The target was peptide methionine sulfoxide reductase from Actinomycetes, possibly a single domain of it. Its site spanned several strands, their adjoining loops and the start of a helix, mixing hydrophobic and charged side chains.

Target sequence: MDQEATEAARLFARVPLGHSTVRYAGRTWSLTRSEQVGGRSQKVWAEERGGTAVVSANLYSPGDGADRFRPCEMPAAVVLDFLAGWEPT

Starting antibody Fv: VH: QVQLVQSGAEVKKPGASVKVSCKASGYTFTDHFINWMRQAPGQGLEWMGWIDPEFGITTYADKFQGRVTFTLDTSISTAYMELSRLRSDDTAVYYCARKNQDLAALDYWGQGTLVTVSS VL: DVVMTQSPLSLPVTLGQPASISCRSSQSLDIMPGYTFLHWYLQKPGQSPQLLIYLVSNRASGVPDRFSGSGSGTDFTLKISRVEAEDVGVYYCMQSLGLRSTFGQGTKLEIK

In silico complex, binder last:
Amino acid sequence: MDQEATEAARLFARVPLGHSTVRYAGRTWSLTRSEQVGGRSQKVWAEERGGTAVVSANLYSPGDGADRFRPCEMPAAVVLDFLAGWEPT
Amino acid sequence: QVQLVQSGAEVKKPGASVKVSCKASGYTFTDHFINWMRQAPGQGLEWMGWIDPEFGITTYADKFQGRVTFTLDTSISTAYMELSRLRSDDTAVYYCARKNQDLAALDYWGQGTLVTVSS
Amino acid sequence: DVVMTQSPLSLPVTLGQPASISCRSSQSLDIMPGYTFLHWYLQKPGQSPQLLIYLVSNRASGVPDRFSGSGSGTDFTLKISRVEAEDVGVYYCMQSLGLRSTFGQGTKLEIK
Repeated sequence: MDQEATEAARLFARVPLGHSTVRYAGRTWSLTRSEQVGGRSQKVWAEERGGTAVVSANLYSPGDGADRFRPCEMPAAVVLDFLAGWEPT
Repeated sequence: QVQLVQSGAEVKKPGASVKVSCKASGYTFTDHFINWMRQAPGQGLEWMGWIDPEFGITTYADKFQGRVTFTLDTSISTAYMELSRLRSDDTAVYYCARKNQDLAALDYWGQGTLVTVSS
Repeated sequence: DVVMTQSPLSLPVTLGQPASISCRSSQSLDIMPGYTFLHWYLQKPGQSPQLLIYLVSNRASGVPDRFSGSGSGTDFTLKISRVEAEDVGVYYCMQSLGLRSTFGQGTKLEIK
């Protein structure tokens, strides 16, 4: 099992399902976690309020294979740092 | 060695469609997103969008939304870009490039495909 | 949405002299700590673009150390300490902040 995917799965689970407003790096973000296929496909999508920055990744847990952590066009560390560092408002 | 090899030049009439292929080798095809760009003669680079080759998820630049489609054949490590309802101002060299996840940058580019749209 | 503005658009340079290219974004690119999604590409005559600098200041593999990148916020600079003949081409900055990339207009570097 990939250590990065294991850490991502832990951090995904800490994000509430549905929409949240959160603080990260001195800014307000809209943060969404959604699930498909009974939780085997998850997505986080964070949008900066008042700007255009996005943090996004998918986590796929197929049940008969290893978890796949898939950042959307950004380094994994960017997503993991966001997911570890956001605070509720 | 990482390579992206594109299909050959095309000449099209206005209103037609074109489909450009981009065959990847030298790495695991599904590990890196494919981005598409174009460059009109004497002009700068223009980003068109990307596709995730593992899941088929796409994003298109607003300018091309509704006219461009990115597709894949993962069995031959190939990405495709199809542009429909061609206009003369779609004449350009079209590029595919690999987005390196760790660099967040386009580290390998295809050789380019000239598409000419004329009557 | 994020507009990238380069200056100058044409840069004639004497061999062996320094060169400097500016790139300005319409929005700060420093939103995520430790990561600024600003990259530089070089397109030599008749060639595809090639990655030169990634994440503001990191040289891509094989790029000579006479190339350096710097900047923060909305203002970024590519410097060439001593221009060589092989440096001729068009330089582009690119941002990739919101999953949607944009390029600057390009700066054509020529030997005068």

Residues are numbered sequentially along each chain, not by an antibody scheme. All structures and outcomes were computed, not measured. Each round altered the parent sequence, the best design so far, and its replacements were carried forward only where stated.

## Round 1: light-chain L99K

Light-chain L99, which lay against target W45, V54, C72 and M74, became lysine. This binder was predicted to bind more weakly than the parent sequence. Lysine retained only W45, and heavy-chain T30 lost its backbone hydrogen bond to target R70. A charged side chain probably covered this hydrophobic patch less well.

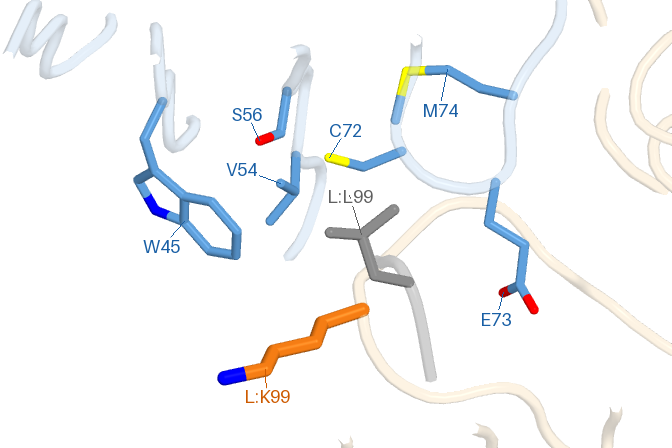
Light-chain L99K near target W45, V54, C72 and M74, with the old side chain gray, the new one orange and target residues blue. Each close-up shows one of several predicted models, with close polar atoms joined by dashes; the discussion ignores those that don't recur across predictions.

## Round 2: heavy-chain W50T, light-chain Q27D

Heavy-chain W50 touched and hydrogen-bonded to target E73, as light-chain Q27 did with target T52. With threonine and aspartate in their places, predicted binding went down. T50 preserved both interactions, but D27 lost the packing and the bond to T52's backbone, keeping one hydrogen bond. Light-chain L99 also left target M74. Either smaller side chain may have loosened the fit.

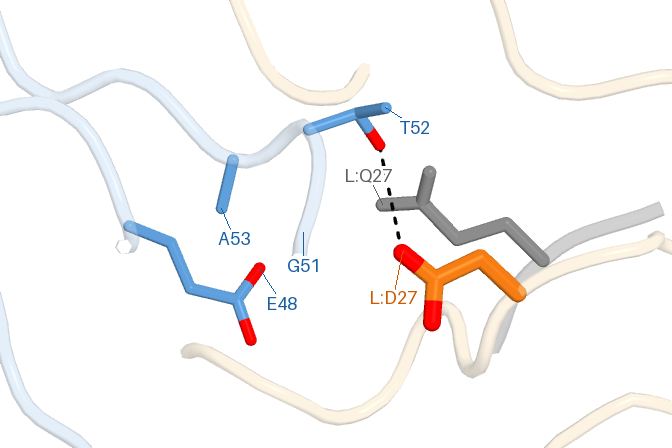
Light-chain Q27D near target E48, G51, T52 and A53.

## Round 3: light-chain I31V and L97Y

Light-chain I31 contacted target R27, W29, E48 and A53, while light-chain L97 rested on A53. Relative to the parent sequence, the replacements seemed to disfavor complex formation in the model. Valine kept the same partners, but tyrosine found no steady contact, and heavy-chain Q101 lost its hydrogen bond to the target P71 backbone. The ring may have fitted poorly, although neither replacement was tested alone.

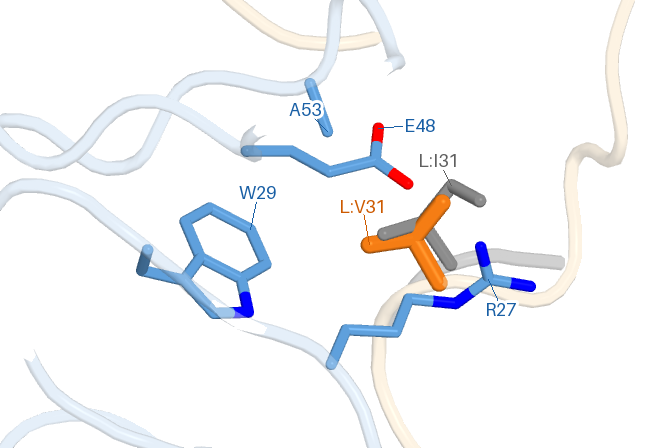
Light-chain I31V near target R27, W29, E48 and A53.

## Round 4: heavy-chain A104S

Heavy-chain A104 in CDR-H3 sat against target P75. Serine rendered the modelled binder about as sticky as before. It still touched P75, so the added hydroxyl apparently offered little, and alanine stayed.

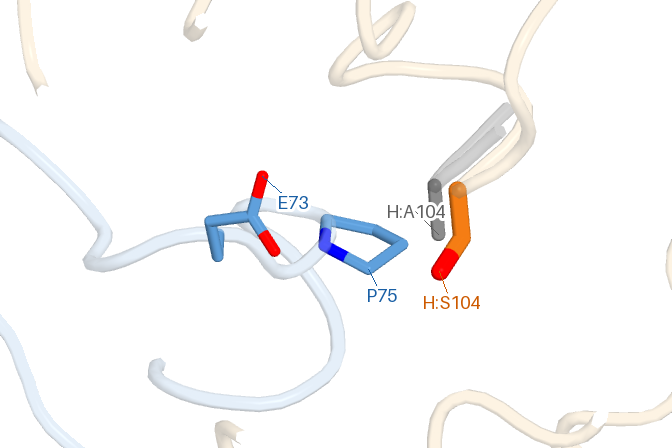
Heavy-chain A104S near target E73 and P75.

## Round 5: heavy-chain N100Y, light-chain M32L

Heavy-chain N100 had no steady target contact, whereas light-chain M32 in CDR-L1 met target W29, V55 and V78. Predicted binding improved after these replacements, and both entered the parent sequence.

Y100 found no partner either, and L32 kept only W29 and V55. Heavy-chain Q101 lost its bond to target P71, and packing receded between heavy-chain A104 and target P75 and between light-chain F37 and target V78. Leucine's lower flexibility may have helped, but the contacts did not explain the gain.

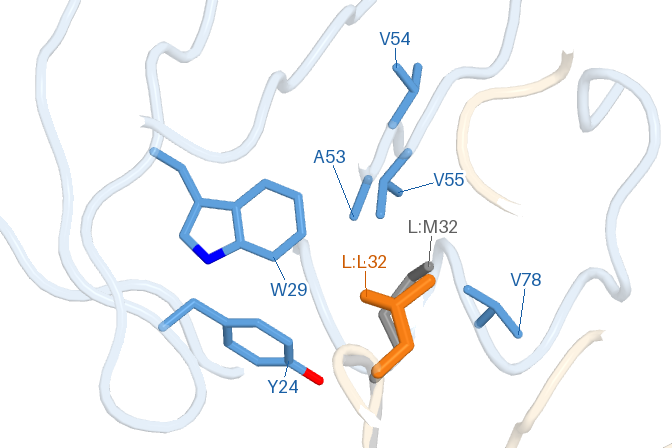
Light-chain M32L near target W29, V55 and V78.

## Round 6: heavy-chain D31Q, light-chain G98R

Heavy-chain D31 made a salt bridge to target R68 and a backbone hydrogen bond to R70; light-chain G98 grazed target T52, A53 and V54. The variant was predicted to bind far more weakly than the parent sequence. It could not be placed reliably on the target. Losing the acid or crowding arginine into a glycine's space could each have contributed.

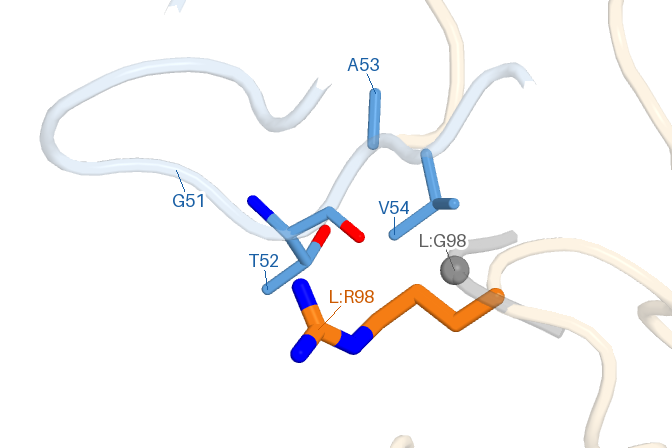
Light-chain G98R near target G51, T52, A53 and V54.

## Round 7: heavy-chain W50K, light-chain L32W

Heavy-chain W50 lay against target E73, and light-chain L32 against target W29 and V55. With lysine and tryptophan substituted, computed binding fell sharply.

Yet K50 gained a salt bridge to E73, and W32 additionally reached target Y24, V78 and F82. Meanwhile, light-chain P33 lost target Y24 and A25, and light-chain L99 lost target V54. The bulky ring may have displaced its neighbors, or partly burying lysine may have cost more than the bridge repaid.

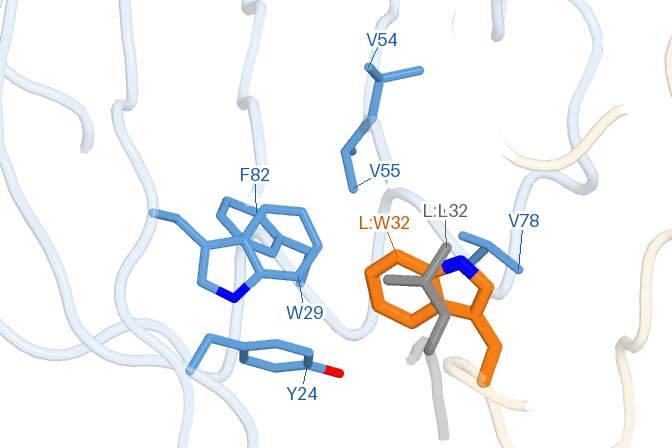
Light-chain L32W near target Y24, W29, V55, V78 and F82.

## Round 8: light-chain Q27N and Y35L

In CDR-L1, Q27 touched and hydrogen-bonded to target T52, while Y35 covered target P75, A77 and V78. The replacements were predicted to disfavor complex formation strongly. No dependable binding arrangement emerged. Asparagine has less reach than glutamine, and leucine lacks tyrosine's broad face, so either could have removed an anchor.

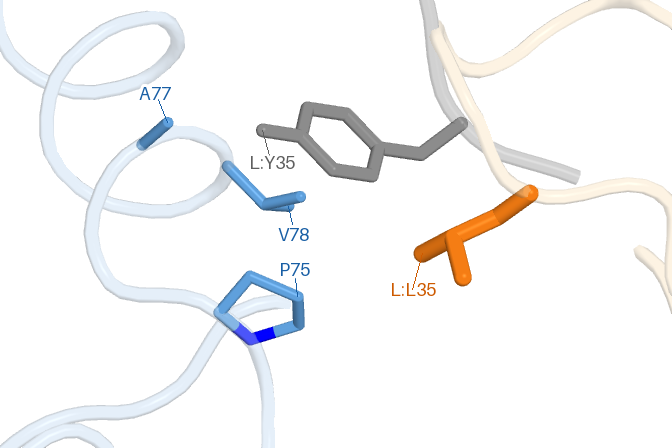
Light-chain Y35L near target P75, A77 and V78.

## Round 9: heavy-chain L103D

Heavy-chain L103 in CDR-H3 had no consistent target partner. Aspartate made the modelled binder less sticky. It only brushed target P75, while light-chain L99 lost target M74. Other binder residues gained contacts with target E73 and V78, leaving the cause unclear.

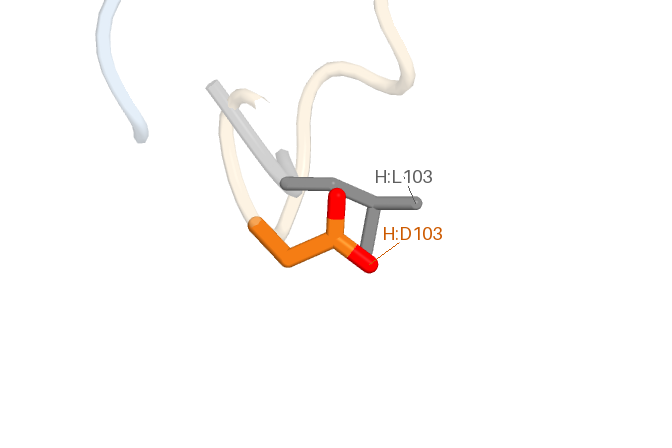
Heavy-chain L103D, with no target residue close enough to be drawn.

## Round 10: light-chain L99K

Light-chain L99, still against target W45, V54, C72 and M74, was replaced by lysine in the current parent sequence. Predicted binding was reduced. Lysine kept W45 and formed a salt bridge with target E47, which apparently did not compensate for the lost hydrophobic packing.

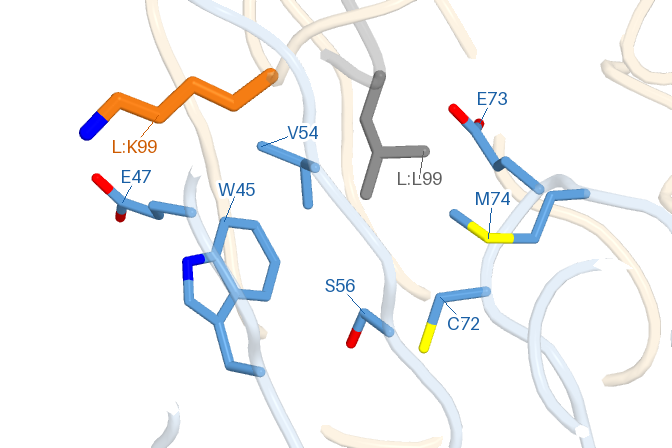
Light-chain L99K near target W45, E47, V54, C72 and M74.

## Round 11: heavy-chain F33K and N35R

In CDR-H1, F33 covered target C72 and E73, and N35 hydrogen-bonded to E73. With both made basic, the binder was expected to bind more weakly than the parent sequence. R35 formed a salt bridge with E73. K33 bonded to the target P71 backbone but lay near positively charged target R70, and light-chain L99 lost target M74. Repulsion and lost packing plausibly outweighed the new bonds.

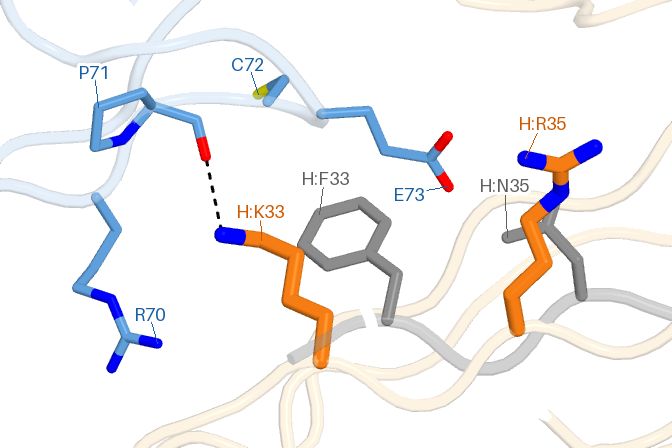
Heavy-chain F33K and N35R near target R70, P71, C72 and E73.

## Round 12: heavy-chain A104L

Heavy-chain A104 now only skimmed target E73 and P75. With leucine there, predicted binding went down. Leucine pressed against target E73, M74 and P75, and further contacts to E73 appeared elsewhere, so contacts alone did not explain the decline. Since serine had been tolerated, crowding was a possible cause.

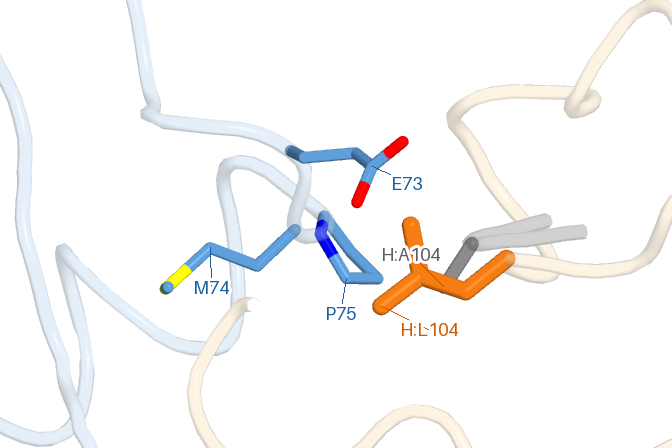
Heavy-chain A104L near target E73, M74 and P75.

## Round 13: heavy-chain K99Y, light-chain L99K

Heavy-chain K99 touched target E73 and formed a salt bridge with it; light-chain L99 covered target W45, V54, C72 and M74. Relative to the parent sequence, the pair seemed to favor complex formation in the model, and both were kept.

Y99 lay against E73 and hydrogen-bonded to the backbone of E73 and M74, while the light-chain lysine touched only W45. Heavy-chain W50 and A104 gained packing with target C72 and P75, respectively. Light-chain L99K alone had set back this same parent in round 10, so the gain pointed to the tyrosine, probably through its backbone bonds. Whether it needed the lysine was untested.

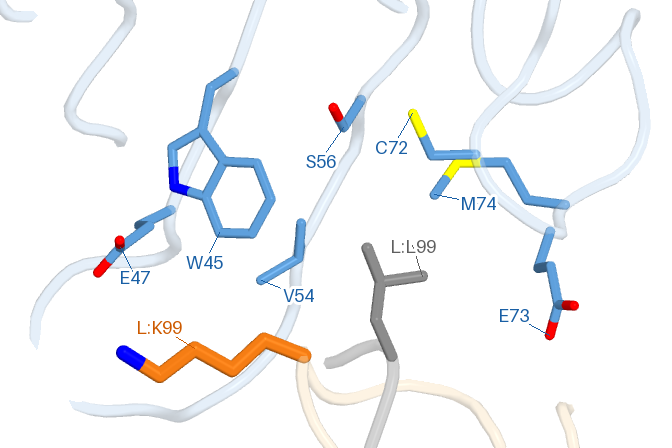
Light-chain L99K near target W45, V54, C72, E73 and M74.

## Round 14: heavy-chain D31M, light-chain F37T

Heavy-chain D31 lightly touched target R68 and R70, and light-chain F37 rested on target P75. The replacements rendered the modelled binder far less sticky. Its placement became too uncertain to assign contacts. Removing an acid near two arginines, a ring against proline, or both may have been responsible.

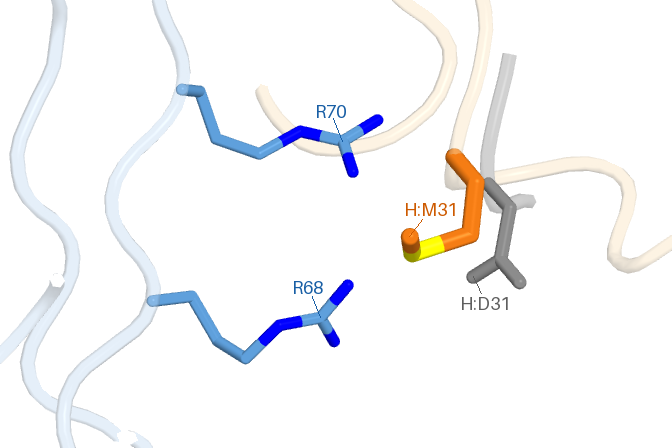
Heavy-chain D31M near target R68 and R70, with the variant laid onto the earlier design's pose.

## Round 15: heavy-chain L103D

Heavy-chain L103, still without a steady target contact, again became aspartate. Predicted binding was essentially unchanged, and leucine stayed. Aspartate found no partner either. The contrast with round 9 suggested that its effect depended on the surrounding sequence.

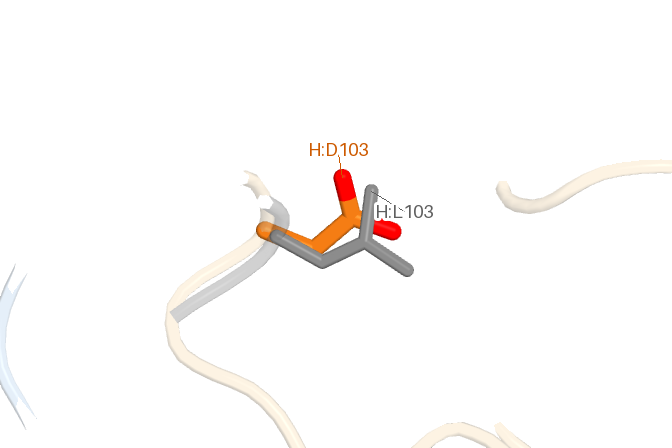
Heavy-chain L103D, with no target residue near enough to show.

## Round 16: heavy-chain Y100N

Heavy-chain Y100, which had no stable target contact, reverted to asparagine. This binder was predicted to bind more strongly and became the parent sequence. Asparagine also lacked a partner, so the effect may have been indirect, through the shape of CDR-H3. This hinted that light-chain M32L had supplied the gain in round 5, although the background had since changed.

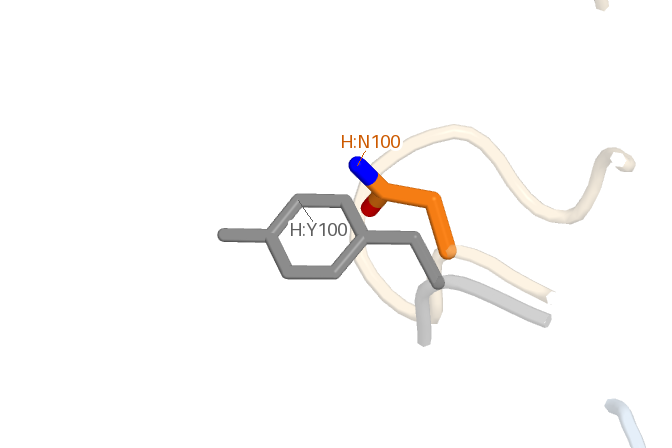
Heavy-chain Y100N, with no target residue within drawing range.

## Round 17: heavy-chain N35S

Heavy-chain N35 hydrogen-bonded to target E73. With serine there, computed binding went down. The bond survived, but heavy-chain E54 lost its packing against target R70. The shorter side chain may have required a small shift of the interface to reach E73.

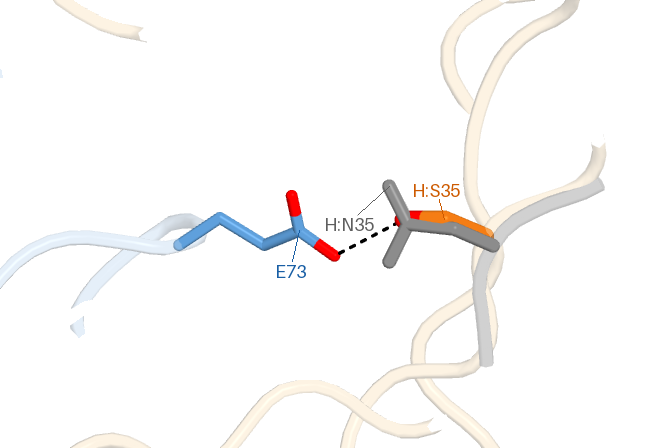
Heavy-chain N35S near target E73.

## Round 18: heavy-chain D52S and Y99F

Heavy-chain D52 in CDR-H2 formed a salt bridge with target R70, and heavy-chain Y99 bonded to the backbone of target E73 and M74. The replacements were predicted to disfavor complex formation. Serine made no steady contact, phenylalanine kept only the packing against E73, and heavy-chain T30 lost its bond to R70. The missing carboxylate and hydroxyl were both plausible causes, but their effects could not be separated.

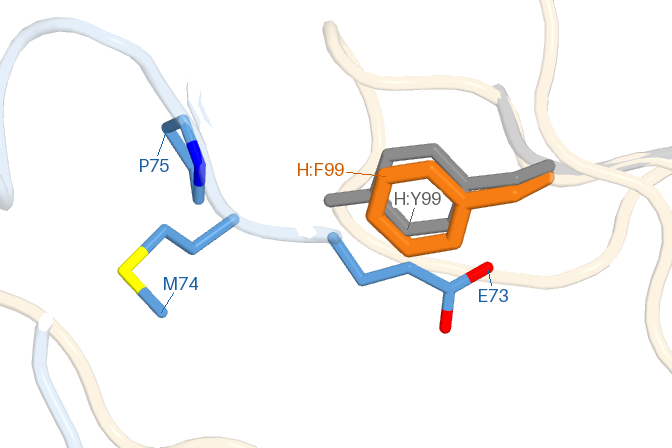
Heavy-chain Y99F near target E73, M74 and P75.

## The resulting design

The best design came from round 16 and was predicted to bind far better than the start, with a confidently modelled interface. It carried heavy-chain K99Y and light-chain M32L and L99K. Here the light-chain lysine touched target W45 and V54 and formed a salt bridge with E47.

Final sequence: VH: QVQLVQSGAEVKKPGASVKVSCKASGYTFTDHFINWMRQAPGQGLEWMGWIDPEFGITTYADKFQGRVTFTLDTSISTAYMELSRLRSDDTAVYYCARYNQDLAALDYWGQGTLVTVSS VL: DVVMTQSPLSLPVTLGQPASISCRSSQSLDILPGYTFLHWYLQKPGQSPQLLIYLVSNRASGVPDRFSGSGSGTDFTLKISRVEAEDVGVYYCMQSLGKRSTFGQGTKLEIK

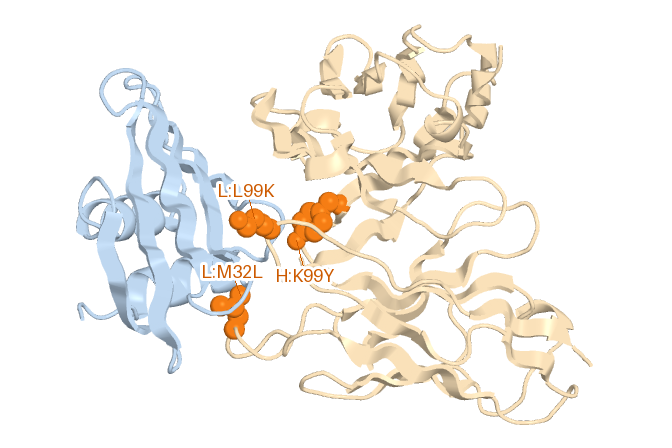
The whole final complex, with the target pale blue, the binder pale orange and side chains that differ from the start as orange spheres.

On the heavy chain, the predictions favored surrounding target C72 to M74 with rings and neutral hydrogen-bond donors: F33, N35, W50 and especially Y99. Acidic D52 and E54 complemented the target's R68 and R70 patch, F55 packed alongside, and position 104 was best kept small.

On the light chain, they favored medium-sized aliphatic residues at 31, 32 and 97 around target W29, A53 and V55, aromatics at 35 and 37 against target P75, glutamine at 27 for target T52, and glycine at 98. Many of these preferences, on both chains, rested on paired replacements.

The predictions argued against extra bulk at heavy-chain 104 or light-chain 32, positive charge near target R70, and light-chain K99 without heavy-chain Y99. Overall, they favored preserving a close fit over adding salt bridges or contacts at its expense.